Designing a minibinder against TusB

The target is TusB, a sulfurtransferase complex subunit from a Candidatus Bathyarchaeota archaeon. Its site is a largely helical surface, bordered by strand and loop, that mixes hydrophobic and charged side chains. All structures and binding outcomes here are computed, and none has been measured.

Target sequence: MLLVVLGSGEEGERDALLEMIGRGTLLLLVHGACKFAADEGFREEARRRGVKLFALREDLEEGGLLDQKIDCVEVVDYDGWVRLLEGCESVFSWL

The starting binder, 76 residues long: SRVLAELRRGKEVVRKVEGKTIREAMKKLNEVLDEEGDDVIAEVYYVDDDDDDEKKPIITMSKKRFKKFAEALLNA

The predicted pose of the binder on its target:
Amino acid sequence: MLLVVLGSGEEGERDALLEMIGRGTLLLLVHGACKFAADEGFREEARRRGVKLFALREDLEEGGLLDQKIDCVEVVDYDGWVRLLEGCESVFSWL
Amino acid sequence: SRVLAELRRGKEVVRKVEGKTIREAMKKLNEVLDEEGDDVIAEVYYVDDDDDDEKKPIITMSKKRFKKFAEALLNA
Repeated sequence: MLLVVLGSGEEGERDALLEMIGRGTLLLLVHGACKFAADEGFREEARRRGVKLFALREDLEEGGLLDQKIDCVEVVDYDGWVRLLEGCESVFSWL
Repeated sequence: SRVLAELRRGKEVVRKVEGKTIREAMKKLNEVLDEEGDDVIAEVYYVDDDDDDEKKPIITMSKKRFKKFAEALLNA
């Protein structure tokens, strides 16, 4: 399992990253990237590629996104972030 | 296996701590965090006893963000 942590809110960087990953990848959205949890096209493309999506609750709250429908994205807190790190063989952070 | 947590300014490591887990290393680094200015970057690594020269950080973030992260772990 590979964990990728994306913190940049830039769509170009998001799309470039998504082209490089697929099945066996957990993708955690934090900081500026948490807005992508609310992007249906992005979620659909991640699902198509077999990528499992997570988003940090605290960043979703700061962005006012918890009241939105964010299907197929697992919401985690900071403890959950550490659990993801501990559970994955490889980690790549694109912050 | 062990976990290394560092504060760096540019390429210079200015503080270094070690723990057996990510949580332990982050908590230890947080104890000295306020002794450094806001210009440091916090990084966390898994370290192999055989070859600790080739490490890739599993966490890289600003001091401000790191403090928030580490404090949340104290309350979990």

Each round mutates the current lead, the best design up to that point.

Round 1. R23V changes the binder's first helix, where Arg23 forms a salt bridge with target Asp79 and rests on Val82, close to the like-charged Arg83. The mutation lowers predicted affinity, so the starting design stays. Val23 touches target Glu86 instead, and the binder shifts, gaining some contacts but losing others, including its Lys68 salt bridge to target Glu62. The bridge to Asp79 probably helps hold the binder in position.

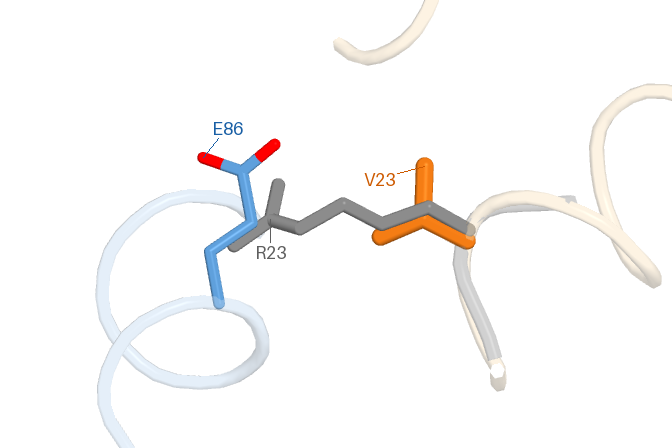
R23V near target Glu86, with the old binder laid onto the new pose; the old side chain is gray, the new one orange and target residues blue. Here and below, any dashes link polar atoms that lie close in one sampled model; some don't hold up in repeat predictions, and the text doesn't count them.

Round 2. F69M and A72Y both sit in the binder's second helix. Phe69 packs against target Tyr78, Trp81 and Val82, and Ala72 against Tyr78. The pair is likely a better binder and becomes the current lead. Met69 keeps Tyr78 and Trp81, while Tyr72 lies against Tyr78 and Asp77 and hydrogen bonds to the latter. Binder Tyr46 also gains a hydrogen bond to the backbone of target Leu85. Tyrosine suits a spot with both aromatic and acidic neighbors, though this round cannot divide the credit.

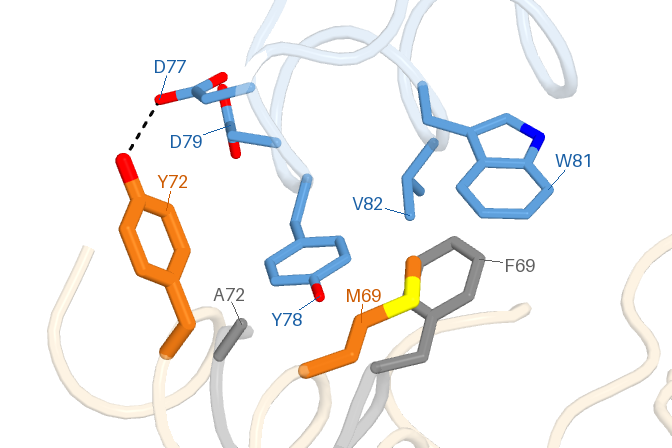
F69M and A72Y with target Asp77, Tyr78, Asp79, Trp81 and Val82.

Round 3. R23I comes with T60L. Arg23 pairs with target Asp79, and Thr60, on the binder's fourth strand, makes a backbone hydrogen bond to target His31 and touches Leu95. This variant is predicted to bind far worse. Ile23 keeps Val82 but cannot form the salt bridge, and Leu60 only grazes its neighbors. Either loss could contribute.

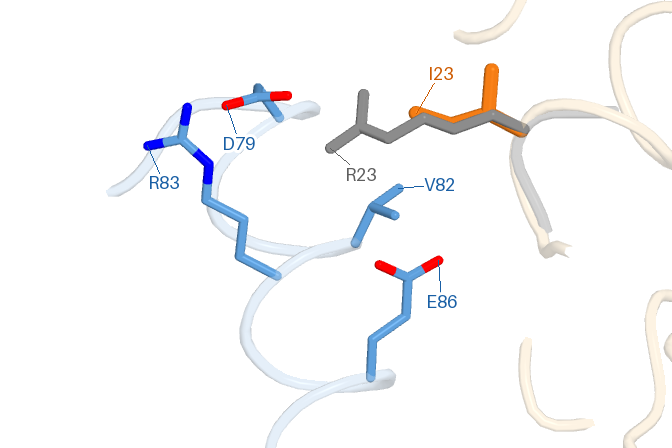
R23I with target Asp79, Val82, Arg83 and Glu86.

Round 4. M69V shortens the binder residue lying against target Tyr78 and Trp81. The computed verdict is strongly detrimental. Val69 touches only Tyr78, and new contacts from the binder's first helix to target Glu86 do not compensate. Valine seems too short to reach the tryptophan.

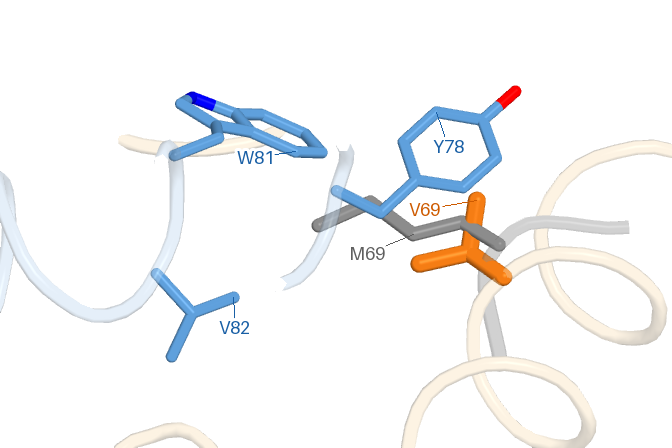
M69V with target Tyr78, Trp81 and Val82.

Round 5. P57L replaces a proline on the binder's fourth strand that hardly meets target Ser93 and Leu95. Set against the current lead, the variant is a stronger binder in the model and takes over. Leu57 makes a backbone hydrogen bond to Ser93 and packs against Leu95. Both changes plausibly help: leucine has the backbone NH that proline lacks, and it offers a hydrophobic partner for Leu95.

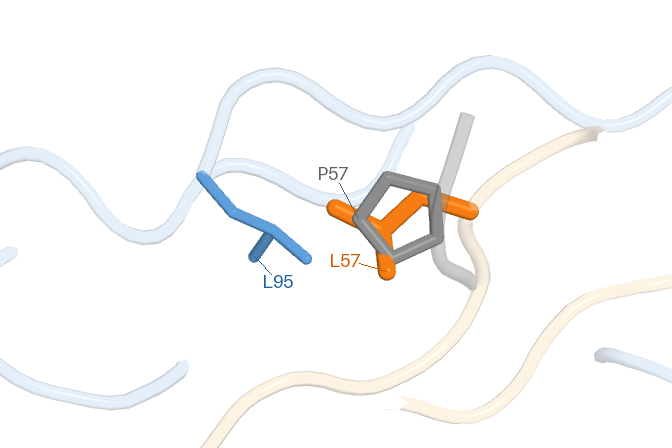
P57L beside target Leu95.

Round 6. M69A trims the binder's contact with target Tyr78 and Trp81 down to a methyl group. Predicted affinity drops sharply. Ala69 retains Tyr78, which binder Met61 now touches too, but it misses Trp81. As with valine, reach looks like the problem.

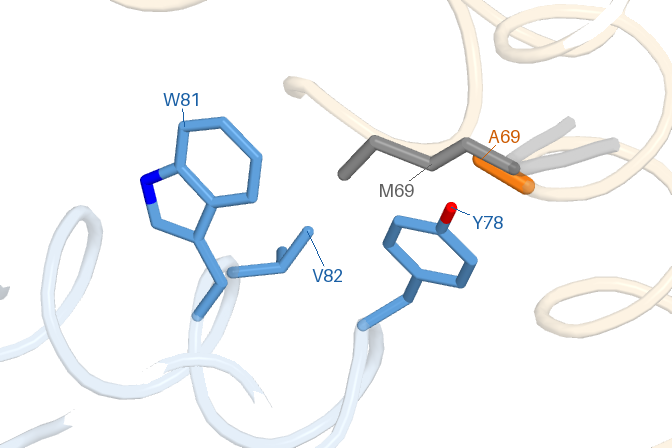
M69A with target Tyr78, Trp81 and Val82.

Round 7. M69L puts a side chain of similar size where binder Met69 meets target Tyr78 and Trp81. It is likely a much poorer binder than the current lead. No reliable pose emerges, so contacts cannot explain the result. Perhaps leucine's forked end fits badly where a slender, flexible methionine can settle against the rings.

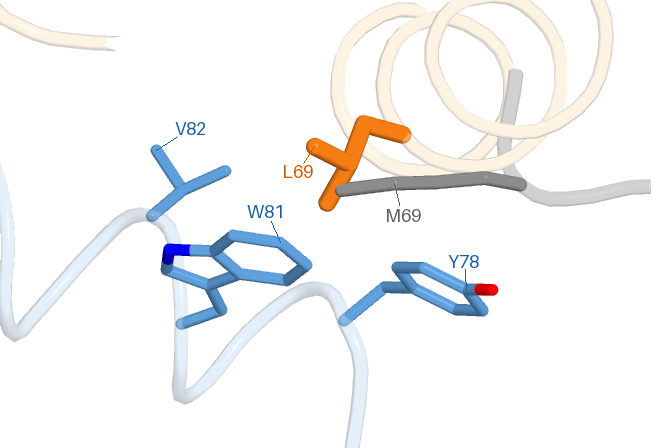
M69L with target Tyr78, Trp81 and Val82.

Round 8. T60N and M69G alter binder Thr60, which touches target His31 and Leu95, and Met69, which touches Tyr78 and Trp81. The model has this variant binding far worse. Asn60 keeps the backbone hydrogen bond to His31 but loses Leu95, and Gly69 only brushes Tyr78. Given the other small residues tried at 69, glycine could suffice to explain the drop, leaving asparagine's share unknown.

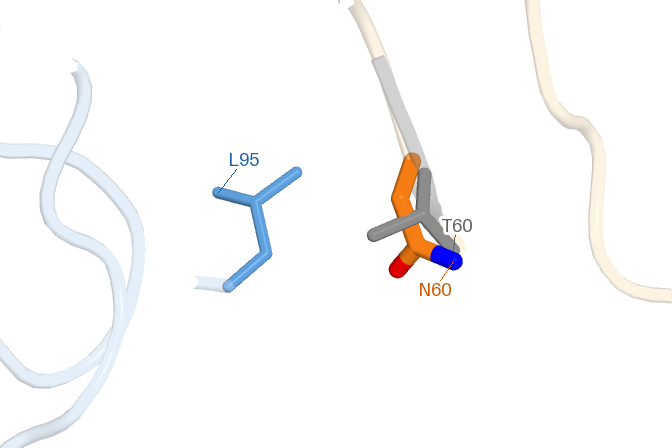
T60N beside target Leu95.

Round 9. I58R and Y72S replace binder Ile58, which rests on target Leu85, and Tyr72, which in the current lead hydrogen bonds to target Arg57 and Asp77 and packs against Asp77 and Tyr78. The predicted effect is very damaging, and the binder cannot be placed with confidence. Putting a charge against a leucine and removing a well-connected ring are both plausible causes.

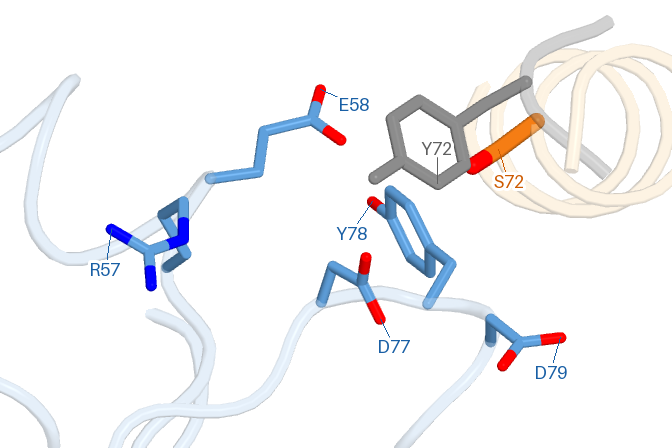
Y72S with target Arg57, Glu58, Asp77, Tyr78 and Asp79.

Round 10. R23L swaps out the binder arginine that touches target Asp79 and Val82. The variant is computed to be a weaker binder than the current lead. Leu23 finds no lasting contact with the target. Together with the valine result, this suggests that hydrophobicity cannot stand in for arginine's length and charge.

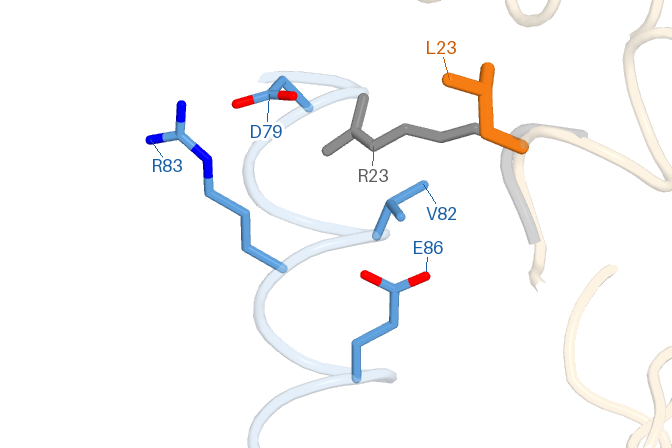
R23L with target Asp79, Val82, Arg83 and Glu86.

Round 11. I22K changes the first-helix residue that the binder sets against target Val82 and Leu85. It lowers expected affinity a great deal, and the model offers no trustworthy pose. The likely cost is burying a charged amine against a nonpolar patch.

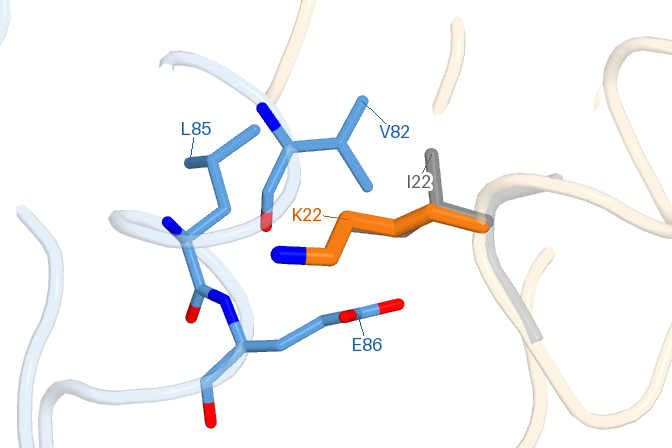
I22K with target Val82, Leu85 and Glu86, the variant laid onto the earlier design's pose.

Round 12. L57Q revisits binder Leu57, with its backbone bond to target Ser93 and its packing against Leu95. The result is likely a poorer binder. Gln57 keeps both interactions, so the contacts alone do not explain the loss. A polar amide is presumably a less suitable neighbor for Leu95, which would mean the side chain matters here as well as the backbone.

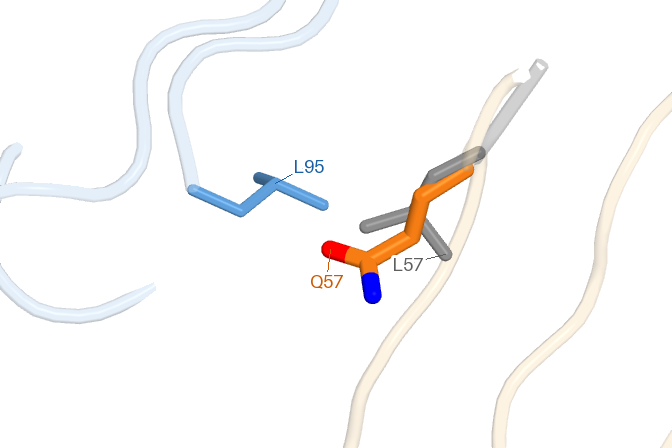
L57Q beside target Leu95.

Round 13. R65S and Y72N both fall in the binder's second helix. Arg65 forms a salt bridge with target Asp59, and Tyr72 engages target Arg57, Asp77 and Tyr78. The pair is predicted to bind much worse. Ser65 scarcely reaches target His31, and Asn72 keeps only Tyr78. Binder Tyr46 and Leu57 lose their target contacts too, so shortening these side chains may unsettle the wider interface, though neither is tested alone.

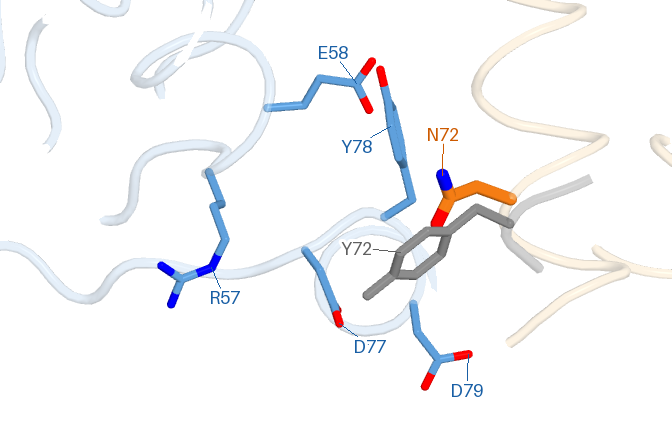
Y72N with target Arg57, Glu58, Asp77, Tyr78 and Asp79.

Round 14. K68R changes a second-helix lysine of the binder that now only skims target Tyr78. The computed verdict is inconsequential, and Lys68 stays. Arg68 does form a salt bridge with target Glu58. A bridge at the edge of an interface may earn little, since water already solvates both charges well.

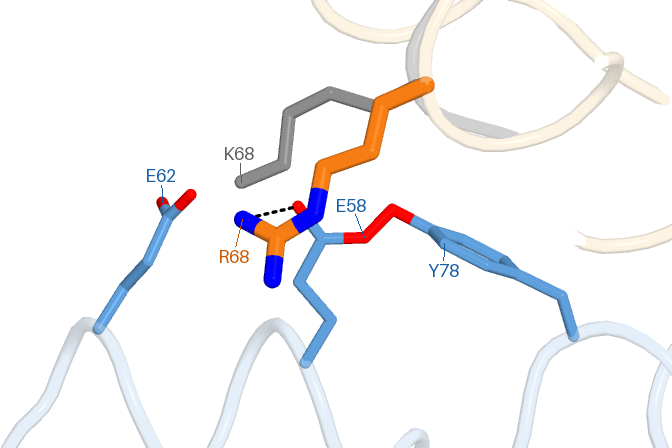
K68R with target Glu58, Glu62 and Tyr78.

Round 15. T60K replaces the binder threonine that bonds through its backbone to target His31 and touches Leu95. Set against the current lead, it is predicted to bind more strongly, and it is carried forward. Lys60 makes the same contacts, so they leave the gain unexplained. Its long carbon chain may lie well against Leu95, or its charge may suit this acidic target.

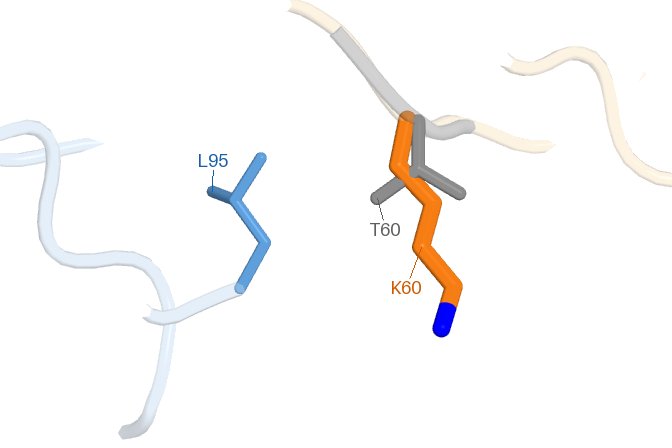
T60K beside target Leu95.

Round 16. M69L is tried again, now with Lys60 present and binder Met69 still against target Tyr78 and Trp81. Predicted affinity falls steeply. Once more there is no dependable pose, suggesting that the change at 60 does nothing to accommodate leucine's shape.

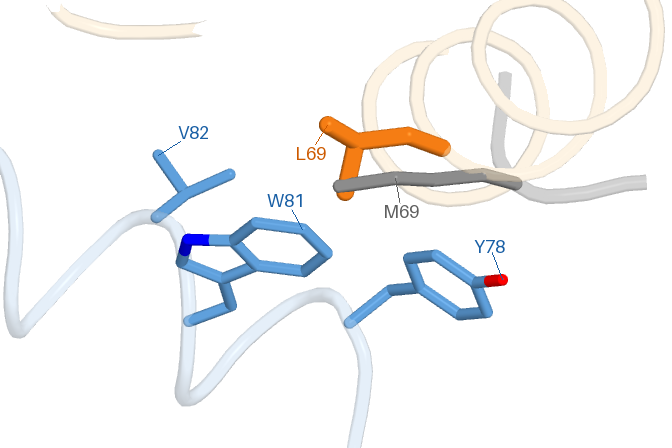
M69L with target Tyr78, Trp81 and Val82.

Round 17. I22A and Y46V affect binder Ile22, which packs against target Val82 and Leu85, and third-strand Tyr46, which hydrogen bonds to the Leu85 backbone. This is likely a far poorer binder. Ala22 only grazes target Glu86, Val46 has no consistent partner, and binder Lys60 loses Leu95. Both mutations loosen the hold around Leu85, so either could be responsible.

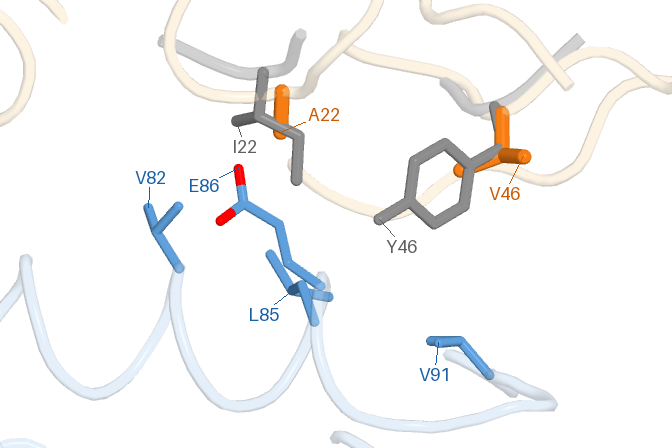
I22A and Y46V with target Val82, Leu85, Glu86 and Val91.

Round 18. M69F restores the binder's original residue in place of the methionine against target Tyr78 and Trp81. The model has it binding about the same, so Met69 stays. Phe69 reaches both rings plus Val82, while binder Leu73 loses Tyr78. Long methionine and flat phenylalanine apparently fill this space equally well, which points to A72Y as the likely source of the gain in round 2.

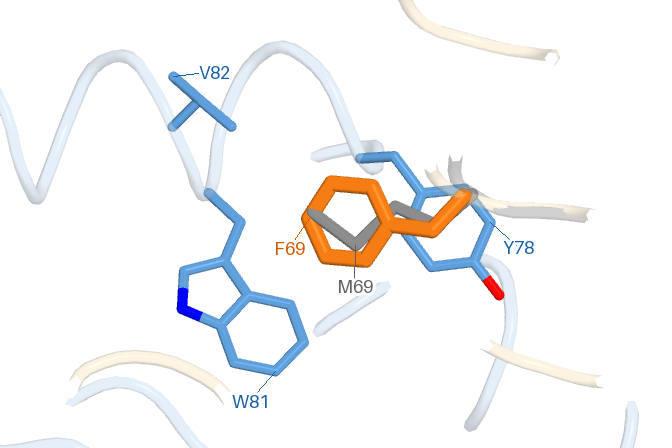
M69F with target Tyr78, Trp81 and Val82.

Round 19. L57Y and M61L share the binder's fourth strand. Leu57 contacts target Ser93 and Leu95, and Met61 contacts His31 and Trp81. The computed verdict is heavily detrimental. Tyr57 and Leu61 make only glancing contacts, while binder Ile59 loses Trp81 and Lys60 loses His31 and Leu95. The strand seems to sit less snugly, but the effect cannot be assigned to one mutation.

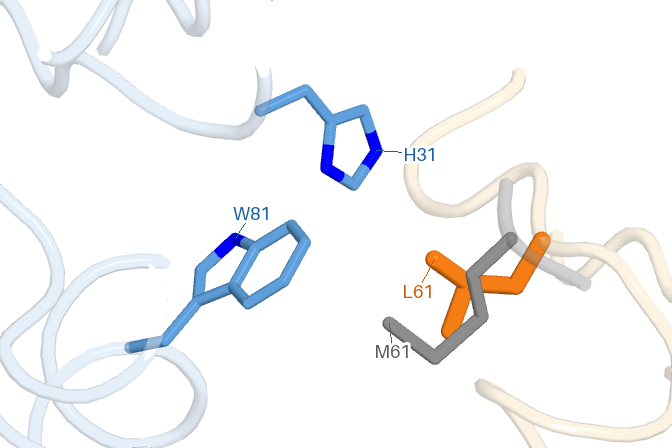
M61L with target His31 and Trp81.

The best design is the lead from round 15, carrying P57L, T60K, F69M and A72Y. It is predicted to bind far better than the start, with a confidently modelled interface.

Final sequence: SRVLAELRRGKEVVRKVEGKTIREAMKKLNEVLDEEGDDVIAEVYYVDDDDDDEKKLIIKMSKKRFKKMAEYLLNA

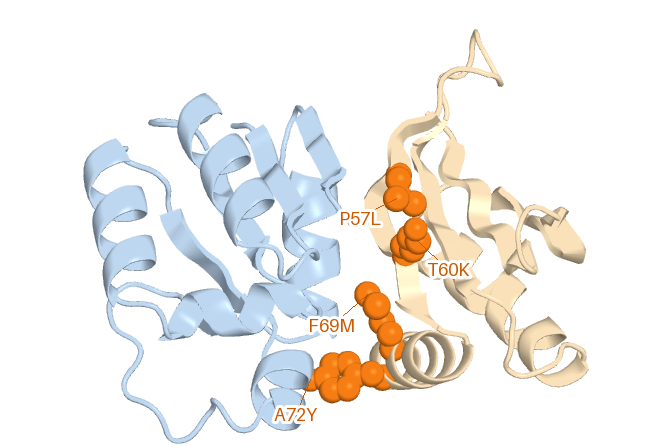
The final complex, with the target pale blue, the binder pale orange and side chains that differ from the start as orange spheres.

So what does this target want? The predictions favor hydrophobic cover over its Tyr78, Trp81, Val82 and Leu85. On the binder, that means methionine or phenylalanine at 69 and isoleucine at 22, supported by Ile58, Ile59, Met61 and Leu73. Along the fourth strand, they favor leucine at 57 and lysine at 60, both lying against target Leu95 while their backbones bond to Ser93 and His31.

Around that core, the favored design uses Tyr72 to reach target Arg57, Asp77 and Tyr78, and Arg23 to pair with target Asp79. It also keeps Tyr46 at the target's Leu85 backbone and Arg65 at its Asp59 and Glu62, though these two are changed only alongside other residues. In the binder, the predictions argue against small residues or leucine at 69, lysine at 22, aliphatic replacements at 23, and proline or glutamine at 57. An extra salt bridge from position 68 brings no expected gain.